Side-chain swaps in a minibinder against a YceI family protein

The target is a YceI family protein from a Rhodocyclaceae bacterium.

Target sequence: MTRSLIGCLLGLTLVVPAMANEYSGFRPGESRVSFVSTQMNVPVEGRFKRFDGSIHFDPDAPAGGSAHLEVELASIDTGLEEADEEVASAEWFDIAQHPKAIFASSSVEPLGNQLFRIHGQLTIKGKTREIVTDARFEPGAVGAFSGSFKLLRSDYAIGEGMWSDTSVVADEVEIRFRIAAPAQ

Starting binder: MKKKVSFFEAIRILLEAKRDGEKSVVFLLRDENGTTKVEYEFDDDGNLYVDSLDDNYADFEFERV

Backbone model:
Amino acid sequence: MTRSLIGCLLGLTLVVPAMANEYSGFRPGESRVSFVSTQMNVPVEGRFKRFDGSIHFDPDAPAGGSAHLEVELASIDTGLEEADEEVASAEWFDIAQHPKAIFASSSVEPLGNQLFRIHGQLTIKGKTREIVTDARFEPGAVGAFSGSFKLLRSDYAIGEGMWSDTSVVADEVEIRFRIAAPAQ
Amino acid sequence: MKKKVSFFEAIRILLEAKRDGEKSVVFLLRDENGTTKVEYEFDDDGNLYVDSLDDNYADFEFERV
Repeated sequence: MTRSLIGCLLGLTLVVPAMANEYSGFRPGESRVSFVSTQMNVPVEGRFKRFDGSIHFDPDAPAGGSAHLEVELASIDTGLEEADEEVASAEWFDIAQHPKAIFASSSVEPLGNQLFRIHGQLTIKGKTREIVTDARFEPGAVGAFSGSFKLLRSDYAIGEGMWSDTSVVADEVEIRFRIAAPAQ
Repeated sequence: MKKKVSFFEAIRILLEAKRDGEKSVVFLLRDENGTTKVEYEFDDDGNLYVDSLDDNYADFEFERV
């Protein structure tokens, strides 16, 4: 009994927890969506500056949790403006026709120790693929899921024409995320 | 006369060289600390190989040799 009380104090010590022990909403300012693309054998990190979402998560009933996220693809920042402009084109994201990447969760499976396996559908450029990612949950007044997963850009027709040769710009992209929502 | 190119244009040069059957491309990479010579090679299976790389070349100026 004494060890569980000490553990609870580190995260929650001066704030009365919400009467409902749930997380609902979204805090974009405390969230981050980034990626790593390997180009000419060099890993290049970029991020998306604008995204929105809605999350419902109850740590006492995690299997009922859900997330919906929308990323504005025009908010991409690779640190190289020429690259940011190119990926807007029809050969890449085709932002004129497909301005957002959309994730919708289908299940949340507790793995223990604040770790959760999340299944969902990711739609980019009109192509929908299932993804599975493990995410660690950090409780607090603003709770957050953090994790990463890999995708193949060819599954979404991202980088067509000469770019479909994956020997120089790798097919695999690592997606890194922190998705925050307030406690109720 | 060598032309300076961005990292993104260097990617295009490398893909075009592969299409045209070139076996390798050499770049000079310049930043505030100096110049590095980098050779990019395609093996028999068409995979890209480079002998020595540092991270984050996106900030470098490239010059094809």

All structures and effects on binding described here are computed predictions, not measurements.

1. The binder's helix residue Ile11 touches the target's Gln39, Met40, Trp163, Val168 and Val169. Is I11A worth making? Probably, yes: a gain in binding is predicted. Ala11 still meets target Met40 and Trp163, and its smaller side chain may let the helix sit more comfortably. This design becomes the template, the best so far, on which later swaps are made and judged.

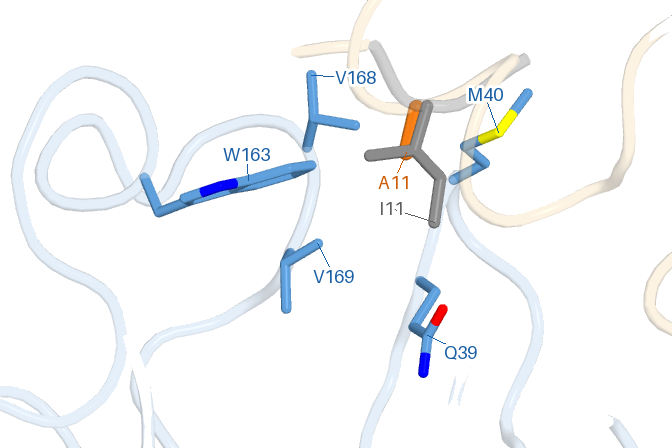
I11A beside target Gln39, Met40, Trp163, Val168 and Val169, with the old side chain gray, the new one orange and target residues blue. These views use one predicted model apiece and draw its polar contacts as dashes; a bond that most other predictions lack is treated as absent in the text.

2. In the binder's helix, Phe7 contacts target Gln39, Met40, Val42 and Val44, while Arg12 pairs with target Glu86 and rests against Met162 and Trp163. Binder loop residue Asp55 grazes target Val42 and Pro43. Does F7T/R12Y/D55P leave binding intact? Yes, predicted binding is essentially untouched, and the template stays. Thr7 keeps only Gln39, Tyr12 keeps the packing without the salt bridge, and Pro55 remains marginal. Binder Arg19 now reaches Met162, so gains may offset losses.

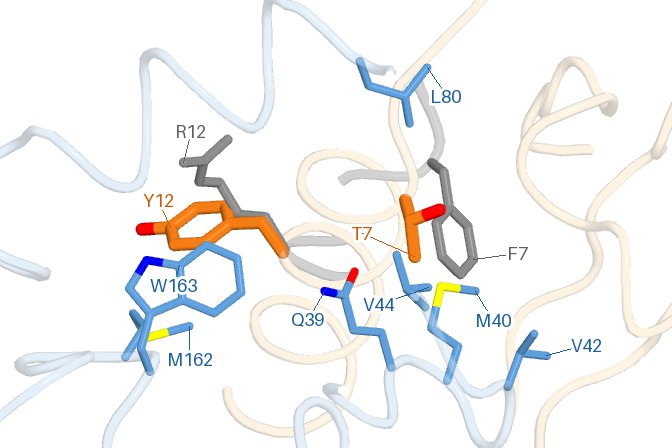
F7T and R12Y with target Gln39, Met40, Val42, Val44, Met162 and Trp163.

3. Phe42, on the binder's second strand, lies against target Val168. Does F42S make a better or a worse binder? A far worse one, by prediction. The design cannot be placed reliably on the target, so its contacts are unknown. A small polar serine probably cannot replace the ring's hydrophobic packing.

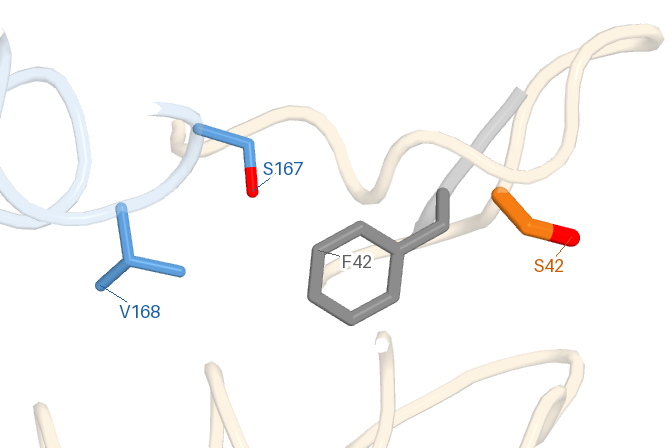
F42S laid onto the template's pose, with target Ser167 and Val168.

4. Along the binder's helix, Phe8 meets target Ala83, Glu86, Trp92 and Trp163, Leu14 meets target Met40 and Val168, and Arg19 brushes target Met162. Does F8Q/L14E/R19L improve binding, or is it a liability? It is predicted to be a serious liability. Gln8 loses the tryptophans, and Glu14 and binder Phe62 lose Met40, although Leu19 settles against Met162. Polar groups on a hydrophobic surface are the likely trouble, but no swap is isolated.

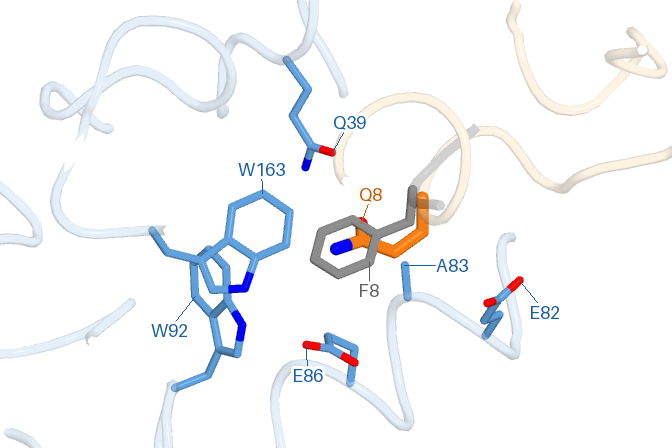
F8Q with target Ala83, Glu86, Trp92 and Trp163.

5. The binder's loop residues Leu53, Ala58 and Phe60 make no consistent contact with the target. What is the call on L53Y/A58P/F60A: keep, cut or indifferent? Keep; predicted binding improves, and this design becomes the template. The new residues make no consistent contact either, so contacts do not explain the gain.

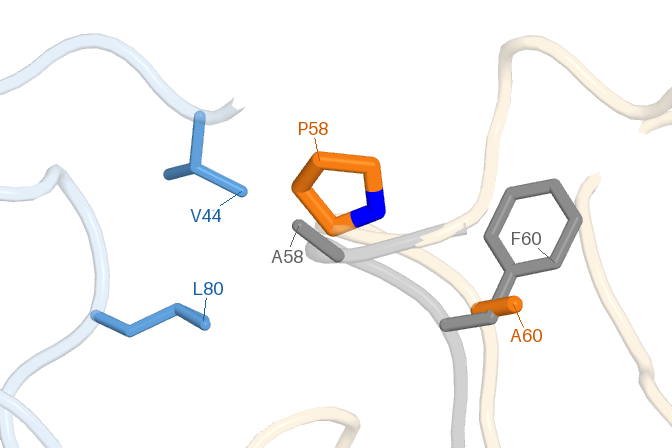
A58P and F60A with target Val44 and Leu80.

6. Binder strand residue Lys37 and loop residues Tyr53 and Asp59 have no lasting hold on the target. Does K37E/Y53V/D59L tend to improve or spoil binding? It is expected to improve it, and all three swaps join the template. Val53 now lies against target Asn41 and Val42, while Glu37 and Leu59 remain unengaged. Binder Tyr40 gains a hydrogen bond to the backbone of target Met40, and binder Glu9 reaches target Glu82. A closer loop fit may contribute, though the credit belongs to the set.

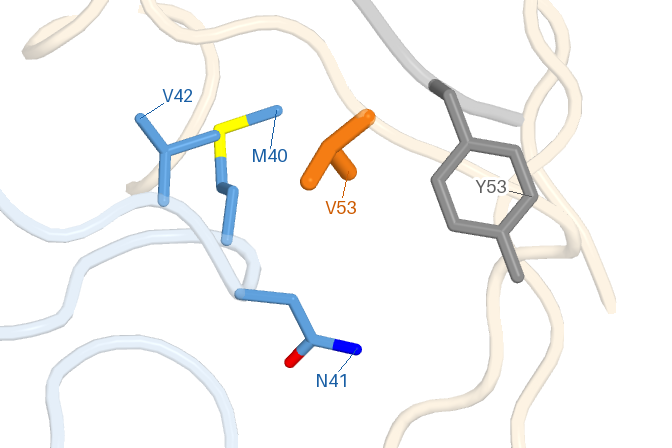
Y53V with target Met40, Asn41 and Val42.

7. Binder Phe7 spans target Gln39, Met40, Val42 and Val44, with a backbone hydrogen bond to Gln39. Is F7L worth making? Probably not; binding is predicted to fall. Leu7 retains only Met40 and Val42, and binder Tyr40 loses its hydrogen bond. Leucine may fit this patch less well, but size alone is a doubtful explanation, since the smaller threonine is tolerated alongside other swaps in design 2.

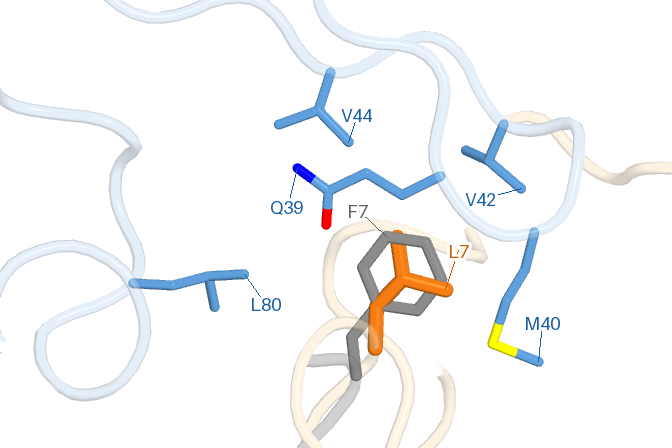
F7L with target Gln39, Met40, Val42, Val44 and Leu80.

8. Binder Phe7 covers the target patch around Met40, Phe8 reaches target Ala83, Glu86, Trp92 and Trp163, and Glu16 leans on target Met162. Does F7L/F8Q/E16D leave binding intact? No, modelled binding is badly impaired. Leu7 loses target Val44 and the hydrogen bond to Gln39, Gln8 keeps only Glu86, and Asp16 hardly reaches Met162. The drop exceeds that of F7L alone, suggesting an added cost from one or both of the other swaps.

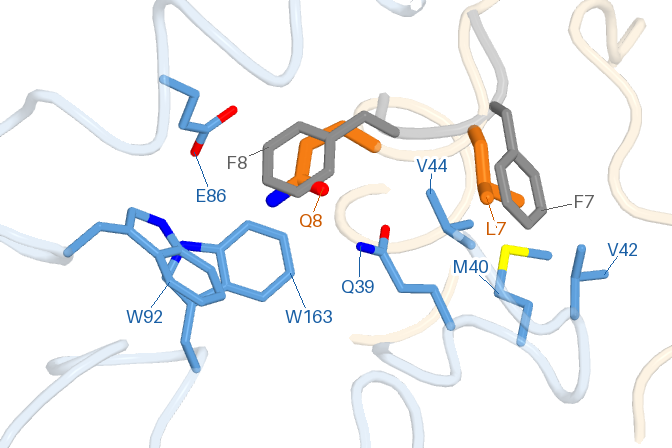
F7L and F8Q with target Gln39, Met40, Val42, Val44, Glu86, Trp92 and Trp163.

9. Glu61, on the binder's fourth strand, has no regular partner on the target. Does E61D make a better or a worse binder? Neither; predicted binding stays comparable, and the template is unchanged. Asp61 has no partner either, and keeping the charge away from the interface probably disturbs little.

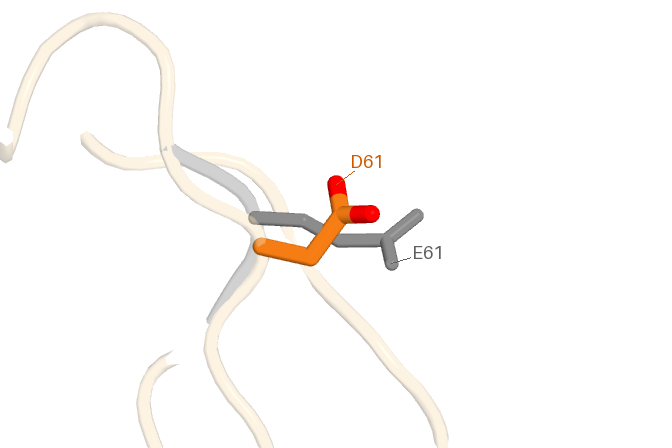
E61D, with no target residue near enough to draw.

10. Binder Arg12 forms a salt bridge with target Glu86, while binder loop residues Val50 and Tyr57 touch target Asn41 and Val42, respectively. Is R12E/V50A/Y57S an improvement or a liability? A large liability, according to the prediction. Glu12 still meets target Met162 and Trp163 but puts negative charge beside Glu86. Ala50 and Ser57 only skim their partners, and binder Val53 loses its contacts. Repulsion and looser loop packing may both matter, since design 2 tolerates losing the salt bridge itself.

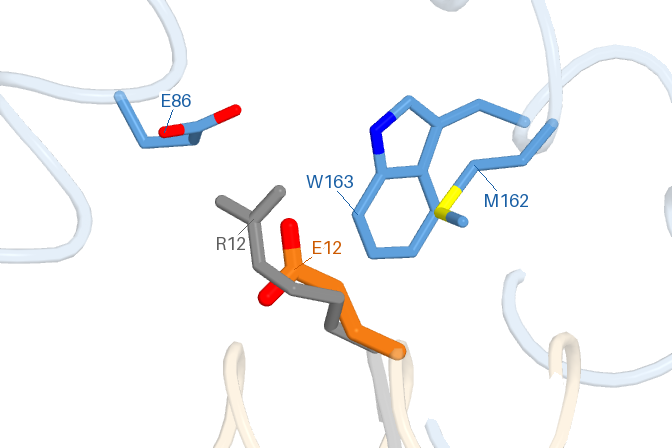
R12E with target Glu86, Met162 and Trp163.

11. Binder strand residue Tyr40 rests on target Met40 and hydrogen-bonds to its backbone, while binder Phe42 and Tyr57 meet target Val168 and Val42, respectively. Is Y40M/F42V/Y57W one to keep, cut or shrug at? Cut; computed binding worsens sharply. The new methionine keeps the contact without the hydrogen bond, and Trp57 holds its partner. The new valine scarcely reaches Val168, which binder Leu48 also loses. Poorer cover of Val168 would fit design 3, though the swaps are not separated here.

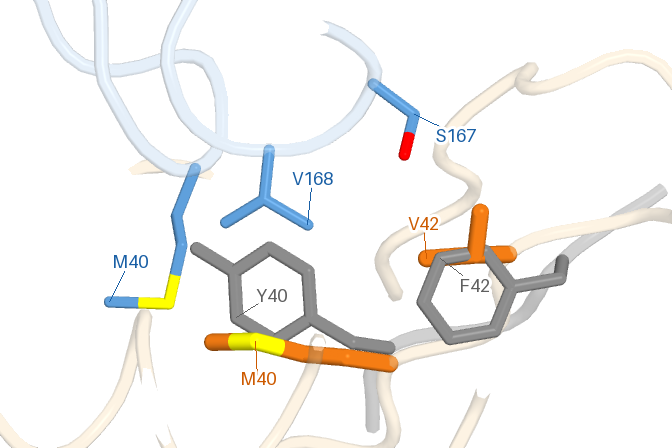
Y40M and F42V with target Met40, Ser167 and Val168.

12. Binder Ser6, just before the helix, hydrogen-bonds to target Glu82. In this template, binder Pro58 sits against target Val42 and Leu80, and binder Phe62 grazes target Met40. Does S6V/P58E/F62Y tend to improve or spoil binding? It is predicted to spoil it. Val6 loses the hydrogen bond and Glu58 makes only glancing contacts, although Tyr62 engages Met40. The missing hydroxyl and a charge beside hydrophobic residues are both plausible causes.

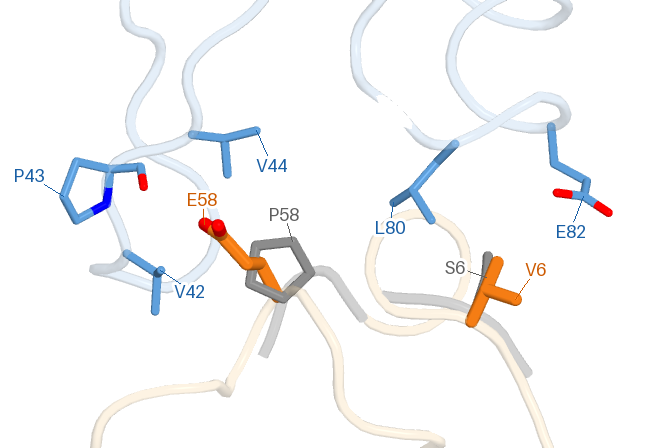
P58E and S6V with target Val42, Pro43, Val44, Leu80 and Glu82.

13. Phe27, on the binder's first strand, only brushes target Met40. Is F27E worth making? Probably not; a steep fall in binding is predicted. Glu27 is just as marginal at the interface, but binder Phe7 loses target Val42 and binder Glu9 loses target Glu82. The ring may support the binder's own core, where a charge would be costly.

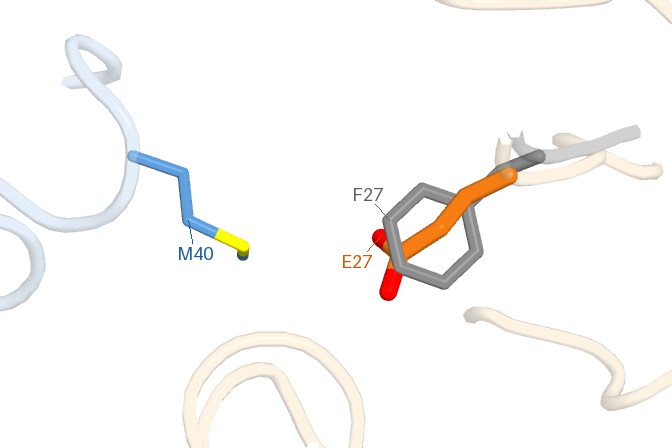
F27E with target Met40.

14. Binder Tyr40 offers target Met40 both packing and a hydrogen bond to its backbone. Does Y40S leave binding intact? No, it severely impairs predicted binding. Ser40 hardly reaches Met40, and binder Val50 and Val53 lose target Asn41. Serine also has a hydroxyl, but is probably too short to do either of tyrosine's jobs.

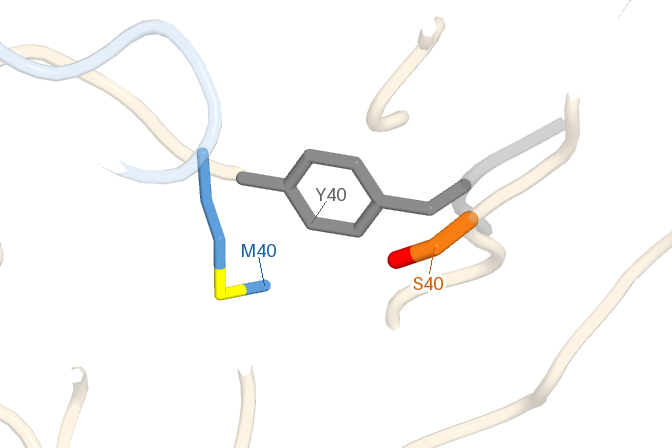
Y40S with target Met40.

15. Binder Ser6 and Tyr40 hydrogen-bond to target Glu82 and Met40, respectively, and binder Glu16 touches target Met162. Does S6G/E16A/Y40M give a better or a worse binder? A worse one is predicted. Gly6 and Ala16 keep only faint contacts, and the new methionine meets target Met40 without a hydrogen bond. Its retained packing may explain why the loss is smaller than with Y40S.

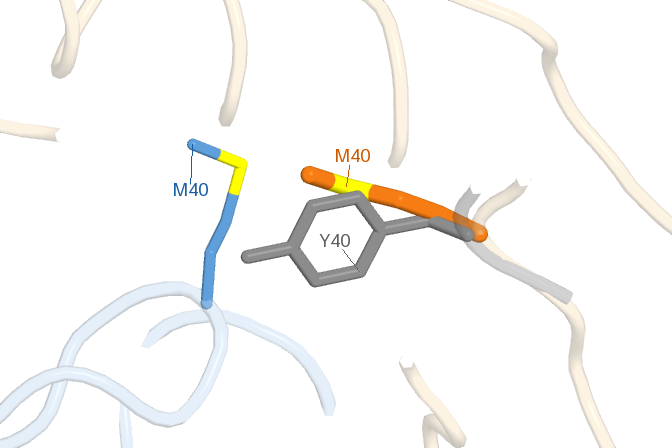
Y40M with target Met40.

16. Binder Phe8 contacts target Ala83, Glu86, Trp92 and Trp163. Farther along the helix, Leu15 meets target Met162, Trp163, Asp165 and Val168, and binder Val50 touches target Asn41. Does F8H/L15F/V50T help binding, or is it a liability? It is a predicted liability. His8 keeps only Glu86, Phe15 loses Trp163 and Val168, and Thr50 just skims Asn41. Weaker hydrophobic packing around Trp163 is a likely shared cause.

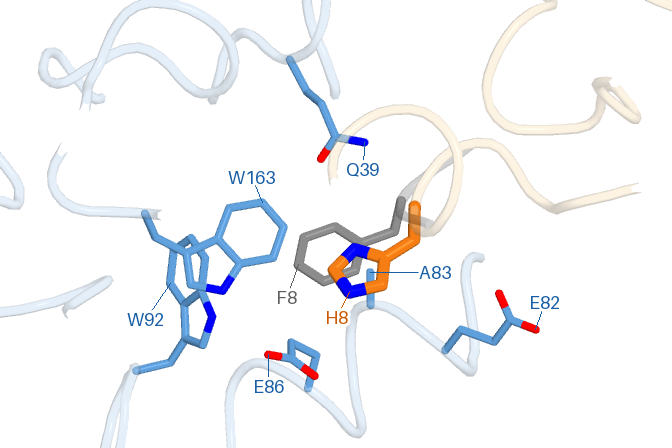
F8H with target Ala83, Glu86, Trp92 and Trp163.

17. Arg19, in the binder's helix, makes only slight contact with target Met162. What is the call on R19I: keep, cut or indifferent? Indifferent; predicted binding is flat, so the template stays. Ile19 makes fuller contact with Met162, but extra packing at this edge seems to add little.

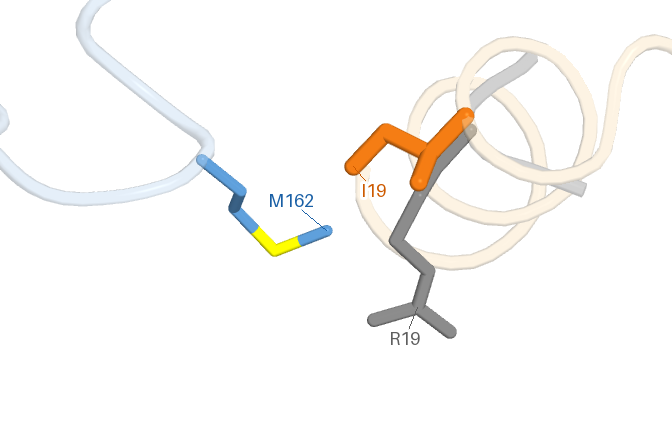
R19I with target Met162.

18. The binder's loop residue Asp54 grazes target Val42. Does D54S tend to improve or spoil binding? It seems to do neither in the prediction, and is not carried forward. Ser54 is equally peripheral, which suggests that the charge here matters little.

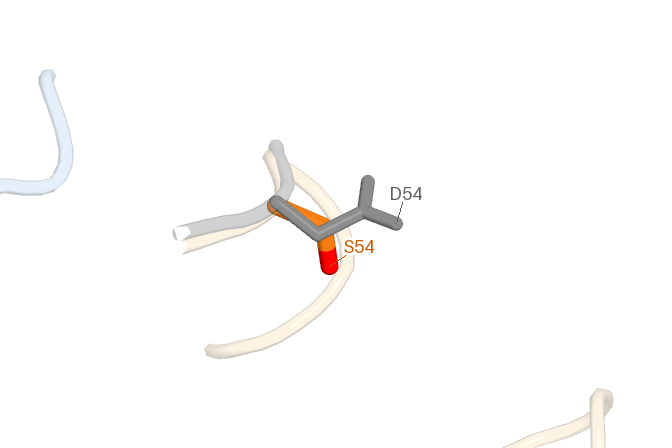
D54S, with no target residue near enough to draw.

The best overall is design 6, which carries I11A/K37E/L53V/A58P/D59L/F60A. It is predicted to bind far better than the starting binder, with a confidently modelled interface.

Final binder: MKKKVSFFEAARILLEAKRDGEKSVVFLLRDENGTTEVEYEFDDDGNLYVDSVDDNYPLAEFERV

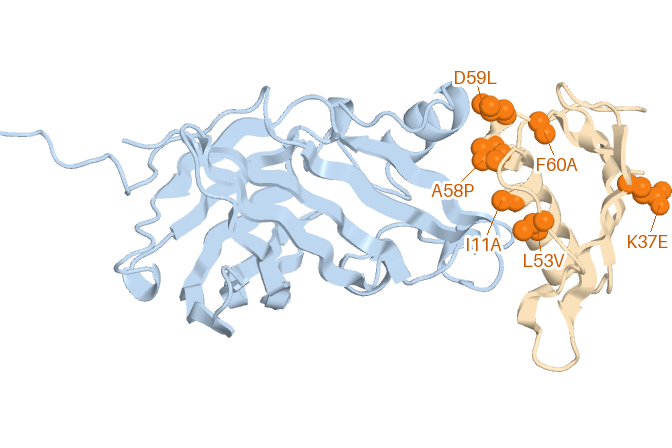
The whole final complex, with the target pale blue, the binder pale orange and side chains that differ from the start as orange spheres.

The predictions favor a binder that covers the target's hydrophobic Met40, Val42, Trp163 and Val168. On the binder's helix, that means alanine over isoleucine at 11 and phenylalanine over leucine at 7. Hydrophobic Phe8, Leu14 and Leu15 also appear to carry the interface, though the evidence comes from combined swaps. On the binder's strands, single swaps support large aromatic side chains: Tyr40 for packing and its hydrogen bond, Phe42 for covering target Val168, and Phe27 probably for the fold.

In the binder's loops, the favored design has nonpolar Val50, Val53 and Pro58 and aromatic Tyr57 around target Asn41 and Val42. Its polar contacts join binder Ser6 to target Glu82, binder Arg12 to target Glu86, and binder Lys18 to target Asp165 and Ser167, although none is tested alone. Binder positions 19, 54 and 61 tolerate their single swaps. The predictions argue against serine at binder positions 40 and 42 and an acid at 27, and, less directly, against polar residues at 8 and acids at 12, 14 or 58.